Biochemist: This site mixes acidic side chains, hydrophobic ones and exposed backbone, so a binder has to cover the greasy parts without stranding a charge or a hydrogen-bonding group. The target is a bacterial DUF2087 domain-containing protein, and the binder is a nanobody.

Target: MPQLNLDDIPVAEQESILRAFFKEGPDGPLQSYPAQDKKKFVVLVQIAKMFELGTTYKALDVNLKIKSRFEDVATLRRDLIEFGLFERTPDGKEYRRLI

Starting nanobody: QVQLQESGGGLVQAGDSLRLSCTTSGSISSIRVMGWFRQAPGEEREFGASINWKGVTLYADSVKGRFTISRDNAKNTVYLQMNSLKAEDTAVYYCAASPDSGGIRRGEPPYWGQGTQVTVSS

In silico complex, binder last:
């Protein structure tokens, strides 16, 4: 299985992906969610930047911040965990940004 | 429910390489992330590296560039390739696993191996 690490993706490729999926700029709405995991990872890293590294957030606060960028909050929140960008408590009430 | 068994530790000289293995058994279909921690004498256990079910890898700054984590799903085994070993890498290395992709670094993973000693002499 190919490994995913941001340091292994050239900056030019990262920027190309971001331009394709954030048509109004990197801090604007996500236009659509990519199908490929590499592109998802780059997009999710950009989404994670709304959160302070190492800070713990309540699930509601996470949802509200994601909603400002993309309508399918549940998909992005789940993938922030599945791609290792966040950790969460077992009860799912608190999230902490790791990357 | 999940058993982890480390192997591959030993005594080596500075500059040498060593590969650790961690094989999983039991209820392994629920595992979402595996990783390696280490504990030097008198120190707290520290995160080394992890790989999750999507292939995302994370490394502590102290090992980045020298250590490589990888996985062989057919063998239910995770490897830690350790290159350019230094005396400060001397520690007991622990394999850890969690059913939560976000649950290994700060989530206190529920499954741990018994540890394998790595000693690097200068």
């Amino acid at each position: 299985m190919p490994q995913l690490n941001l340091d292994d993706i050239p900056v030019a490729e990262q920027e190309s992906i971001l331009r394709a999926f954030f048509k109004e700029g990197p801090d604007g709405p996500l236009q659509s969610y990519p199908a490929q995991d590499k592109k998802k990872f780059v997009v999710l890293v950009q989404i994670a930047k709304m959160f302070e590294l190492g800070t713990t957030y309540k699930a509601l606060d996470v949802n509200l911040k994601i909603k400002s960028r993309f309508e399918d909050v549940a998909t992005l929140r789940r993938d922030l965990i599945e791609f290792g960008l966040f950790e969460r408590t077992p009860d799912g009430k608190e999230y902490r940004r790791l990357i | 429910q999940v058993q982890l068994q480390e192997s591959g530790g030993g005594l080596v000289q500075a500059g040498d390489s060593l590969r650790l293995s961690c094989t999983t058994s039991g209820s392994i279909s629920s595992i979402r992330v595996m990783g390696w921690f280490r504990q030097a004498p008198g120190e707290e256990r520290e995160f080394g590296a992890s790989i999750n079910w999507k292939g995302v890898t994370l490394y502590a700054d102290s090992v980045k560039g020298r250590f490589t984590i990888s996985r062989d799903n057919a063998k239910n085994t995770v490897y830690l390739q350790m290159n350019s070993l230094k005396a400060e890498d001397t520690a007991v290395y622990y394999c850890a696993a969690s059913p939560d992709s976000g649950g290994i670094r700060r989530g206190e993973p529920p499954y741990w191996g018994q540890g394998t000693q790595v000693t690097v002499s200068s």

Structural biologist: Every structure and binding outcome here is a computational prediction, not an assay result. Numbering runs sequentially along each chain, with no antibody scheme. In the starting model, the nanobody's CDR2 lies along target Q3 to N5 and reaches helical residues D37, F41, E82 and F83. CDR3 meets target I81 and E82, plus strand residues E87 and R96.

Biochemist: Each round is compared with the running best, initially the starting design. What does Y to S at position 59, in CDR2, do?

Structural biologist: Predicted affinity falls, so the starting design stays. Y59 only grazes target Q3 and N5, yet with serine the binder cannot be placed reliably. The ring may support the binder's own structure.

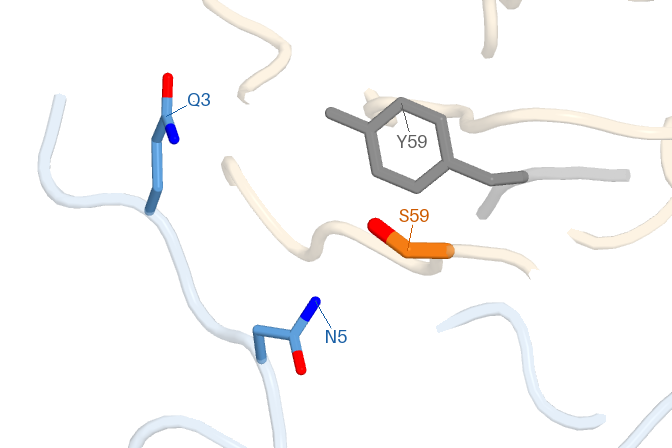
Y to S at position 59 near target Q3 and N5, with the old side chain gray, the new one orange and target residues blue. Only one of the repeated predictions is pictured each time, with dashes for its possible hydrogen bonds; the text goes by what most predictions agree on, which may be fewer bonds.

Biochemist: And W to R at position 53, also in CDR2?

Structural biologist: The modelled interaction gets much stronger, and this becomes the running best. Tryptophan hydrogen-bonds to and rests against target E82, whereas arginine merely brushes target M1. Binder S101 loses its hold on E82, R106 stops packing against target E87, and binder D100 comes near the like-charged E87. These contacts don't explain the gain, though positive charge may suit this acidic neighborhood.

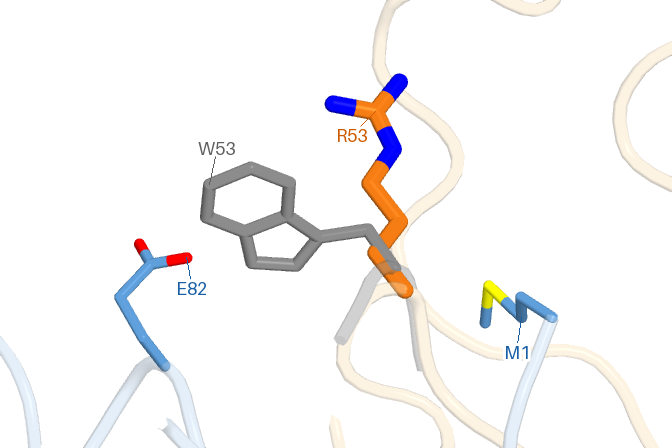
W to R at position 53, with target M1 and E82.

Biochemist: With R53 in place, what about G to D at position 103, in CDR3?

Structural biologist: Predicted affinity is essentially unchanged, and glycine stays. It skims target E87, while aspartate makes no lasting contact. Binder N52 gains a hydrogen bond to the target's F83 backbone, without evident benefit.

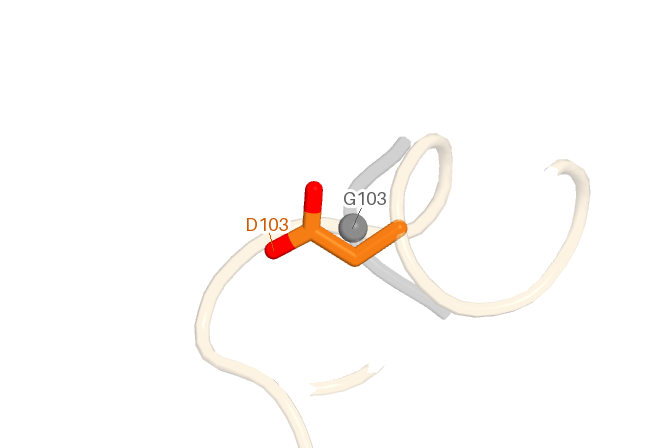
G to D at position 103, with no target residue close enough to draw.

Biochemist: Back in CDR2, K to V at position 54?

Structural biologist: That variant is expected to be a much weaker binder. Lysine forms a salt bridge with target D37 and lies against E82 and F83. Valine is short and uncharged, so it cannot supply that bridge, and no dependable binding arrangement emerges.

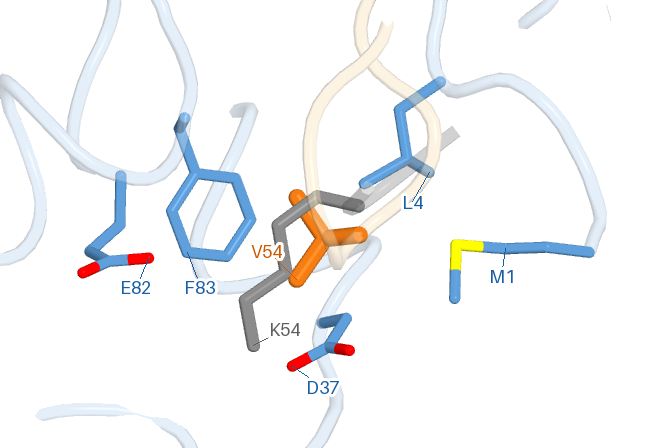
K to V at position 54, with target M1, L4, D37, E82 and F83.

Biochemist: How does V to I at position 56 fare?

Structural biologist: Predicted affinity drops sharply. This CDR2 valine nestles against target L4, F41 and F83. Isoleucine is also hydrophobic, but leaves the binder's placement uncertain, suggesting little room for an extra carbon.

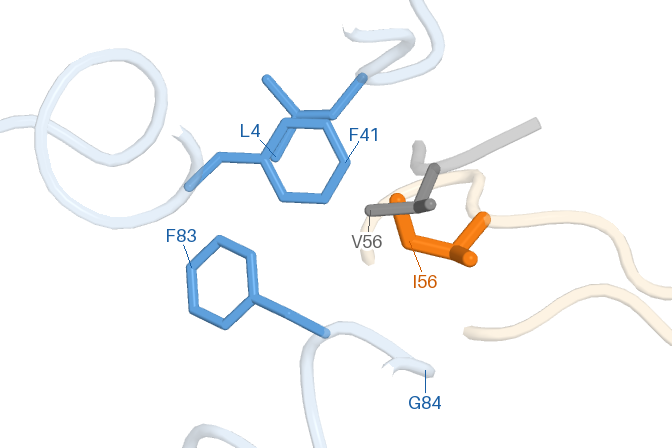
V to I at position 56, with target L4, F41, F83 and G84.

Biochemist: Next door, G to Y at position 55?

Structural biologist: It is predicted to bind far more weakly. Both residues make a backbone-to-backbone hydrogen bond with target L4, but with tyrosine, binder R106 loses the salt bridge it has to target E87 in the running best. The bulky ring may shift the binder or strain a turn that suits glycine.

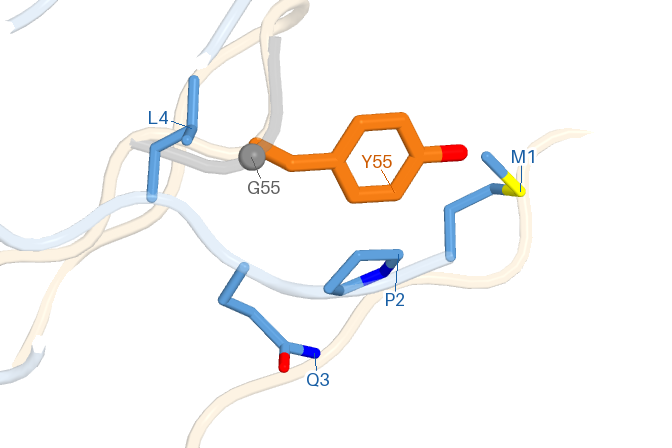
G to Y at position 55, with target M1, P2, Q3 and L4.

Biochemist: What about K to R at position 54?

Structural biologist: Predicted affinity is much lower. Arginine keeps the positive charge, yet no reliable model of the complex results. Charge alone appears insufficient: lysine's slimmer tip may fit better between target D37 and F83.

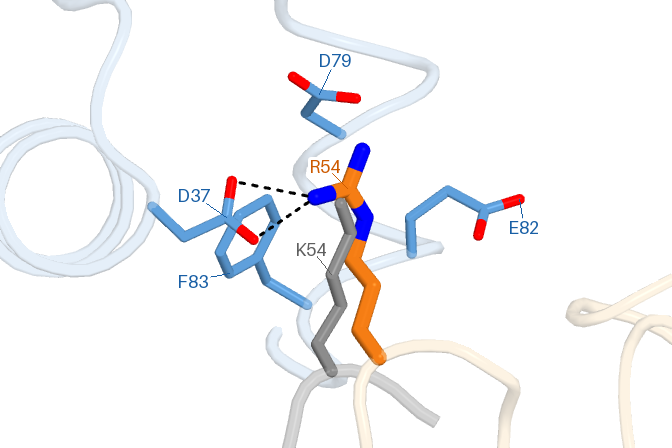
K to R at position 54, with target D37, D79, E82 and F83.

Biochemist: In CDR1, R to H at position 32?

Structural biologist: The modelled interaction holds about steady, so arginine remains. Its salt bridge to target E82 gives way to histidine resting against that residue and hydrogen-bonding to its backbone. The bridge seems replaceable.

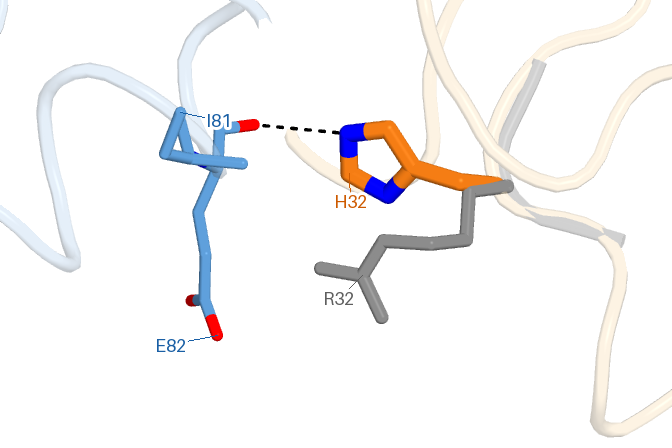
R to H at position 32, with target I81 and E82.

Biochemist: And K to Y at position 54?

Structural biologist: Predicted affinity falls steeply. An aromatic ring could in principle lie against target F83, but it cannot replace lysine's ion pair with D37, and the binder finds no convincing position.

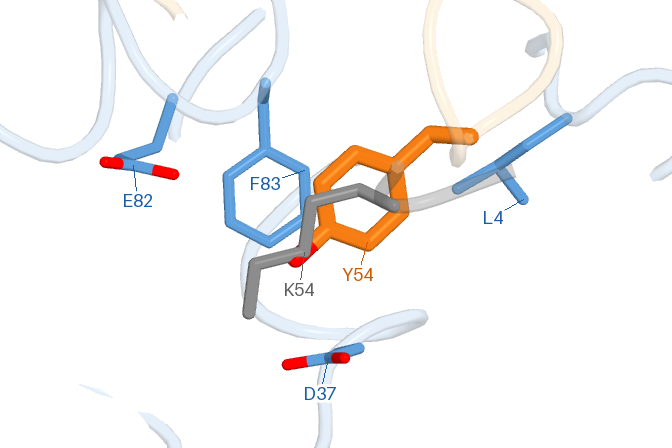
K to Y at position 54, with target L4, D37, E82 and F83.

Biochemist: What happens with N to D at position 52, in CDR2?

Structural biologist: The modelled interaction gets much weaker. Asparagine hydrogen-bonds to the backbone of target E82. Aspartate has a similar shape, but lacks the amide donor and brings negative charge toward an acidic residue. Either could explain why its placement is unresolved.

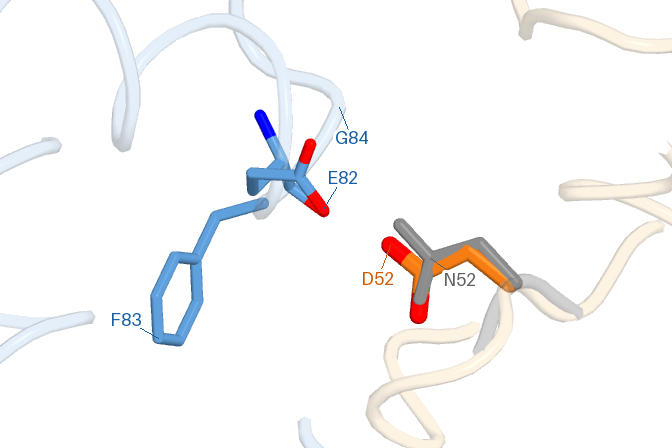
N to D at position 52, laid onto the earlier design's pose, with target E82, F83 and G84.

Biochemist: And N to T at position 52?

Structural biologist: This one is expected to be a weaker binder. Threonine loses the backbone hydrogen bond and only brushes target E82, F83 and G84. Binder R32 now leans on target I81 but also nears the like-charged R88. Together with aspartate, this suggests the amide matters.

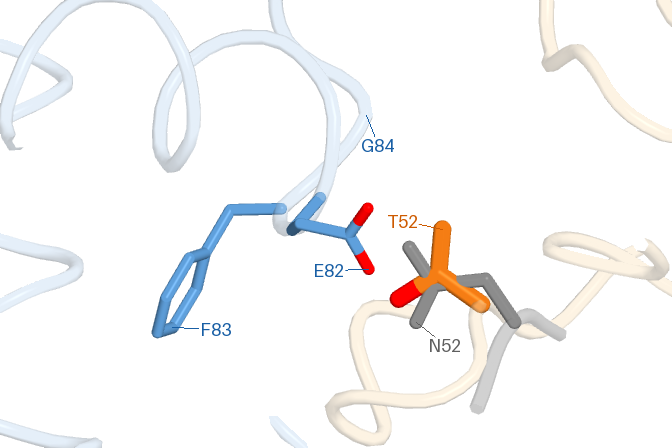
N to T at position 52, with target E82, F83 and G84.

Biochemist: What does K to T at position 54 give?

Structural biologist: Much lower predicted affinity, with no trustworthy placement. Threonine is polar, but has neither lysine's charge for target D37 nor its long chain to lay against E82 and F83.

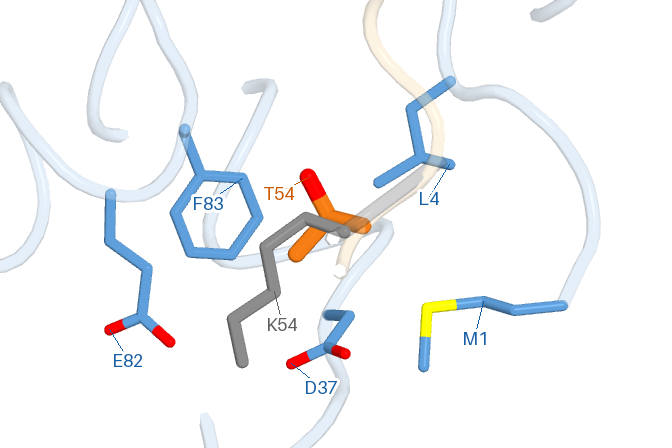
K to T at position 54, with target M1, L4, D37, E82 and F83.

Biochemist: How about R to M at position 32?

Structural biologist: Predicted affinity rises, making this the running best. Methionine gives up the salt bridge and simply lies against target E82. A flexible, uncharged chain may cost less to shield from water. Histidine also packs there without a gain, so the particular fit probably counts.

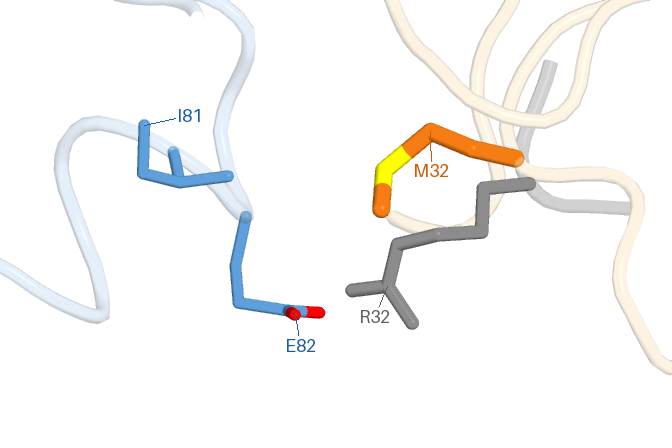
R to M at position 32, with target I81 and E82.

Biochemist: Carrying M32 and R53, what does S to G at position 101, in CDR3, do?

Structural biologist: The variant is predicted to bind more weakly. Serine lightly touches target G84 and L98, while glycine grazes E87 instead. Binder G103 gains a backbone hydrogen bond to E87 and D100 moves away from that like charge, but binder R105 loses its hydrogen bond to the target's L98 backbone. Serine may hold the loop in a more useful shape.

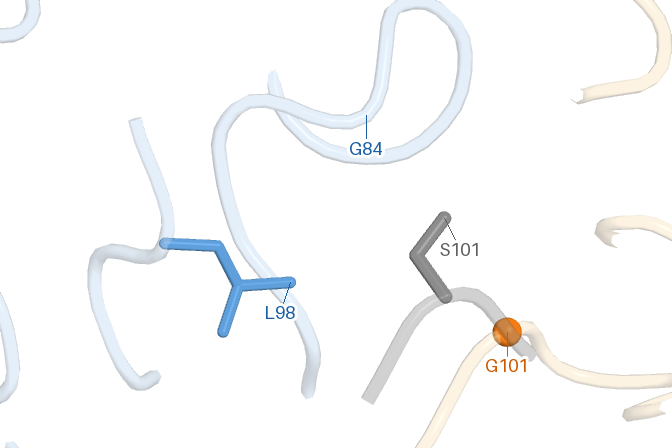
S to G at position 101, with target G84 and L98.

Biochemist: And G to N at position 102?

Structural biologist: The modelled interaction weakens greatly. Glycine just skirts target E87 and L98, whereas asparagine presses against E87. That closer contact doesn't explain the loss, though the loop may need glycine's small size or backbone freedom.

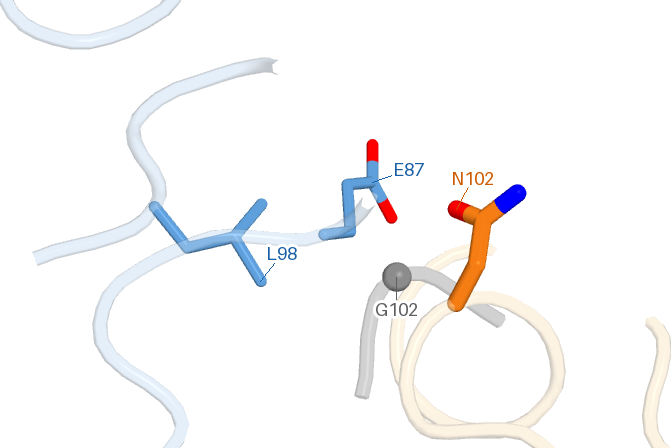
G to N at position 102, with target E87 and L98.

Biochemist: What about K to V at position 54, now alongside M32?

Structural biologist: Predicted affinity is again far lower, and the complex is uncertain. Methionine at 32 apparently cannot compensate for losing lysine's contacts with target D37, E82 and F83.

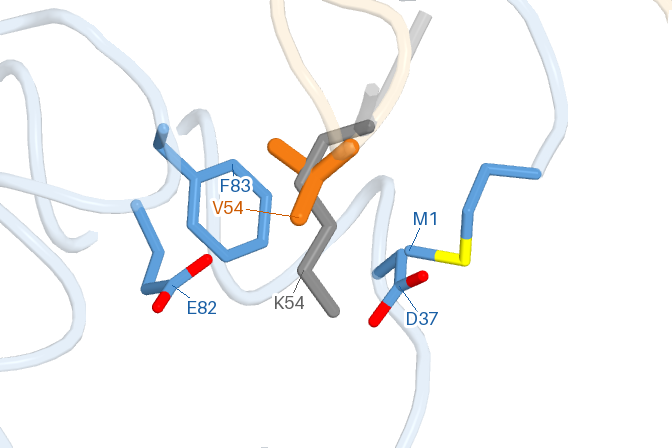
K to V at position 54, with target M1, D37, E82 and F83.

Biochemist: Which design is best overall?

Structural biologist: The one carrying two substitutions, W to R at position 53 and R to M at position 32. It is predicted to bind much more tightly than the starting nanobody, with a confidently modelled interface.

Its sequence: QVQLQESGGGLVQAGDSLRLSCTTSGSISSIMVMGWFRQAPGEEREFGASINRKGVTLYADSVKGRFTISRDNAKNTVYLQMNSLKAEDTAVYYCAASPDSGGIRRGEPPYWGQGTQVTVSS

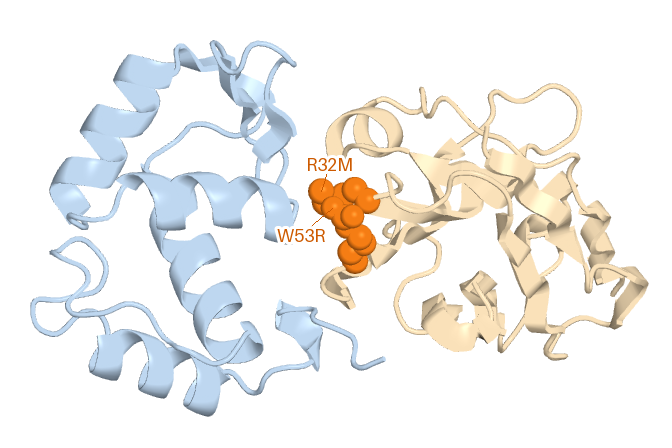
The whole final complex, with the target pale blue, the binder pale orange and side chains that differ from the start as orange spheres.

Biochemist: So what does this target want from a binder?

Structural biologist: The predictions favor a closely fitted CDR2: an amide at 52 for the target's E82 backbone, lysine at 54 for D37, glycine at 55, and valine at 56 against L4, F41 and F83. Binder G55 and T57 pair with the target's L4 backbone, while L58 rests on I99.

Around that core, they favor methionine at 32, arginine over tryptophan at 53, tyrosine at 59, serine at 101 and glycine at 102. Binder R105 and R106 hold target L98 and E87, though neither is varied here. The changes to avoid are added bulk at 55, 56 or 102, an acid or threonine at 52, and replacing lysine at 54, even with arginine.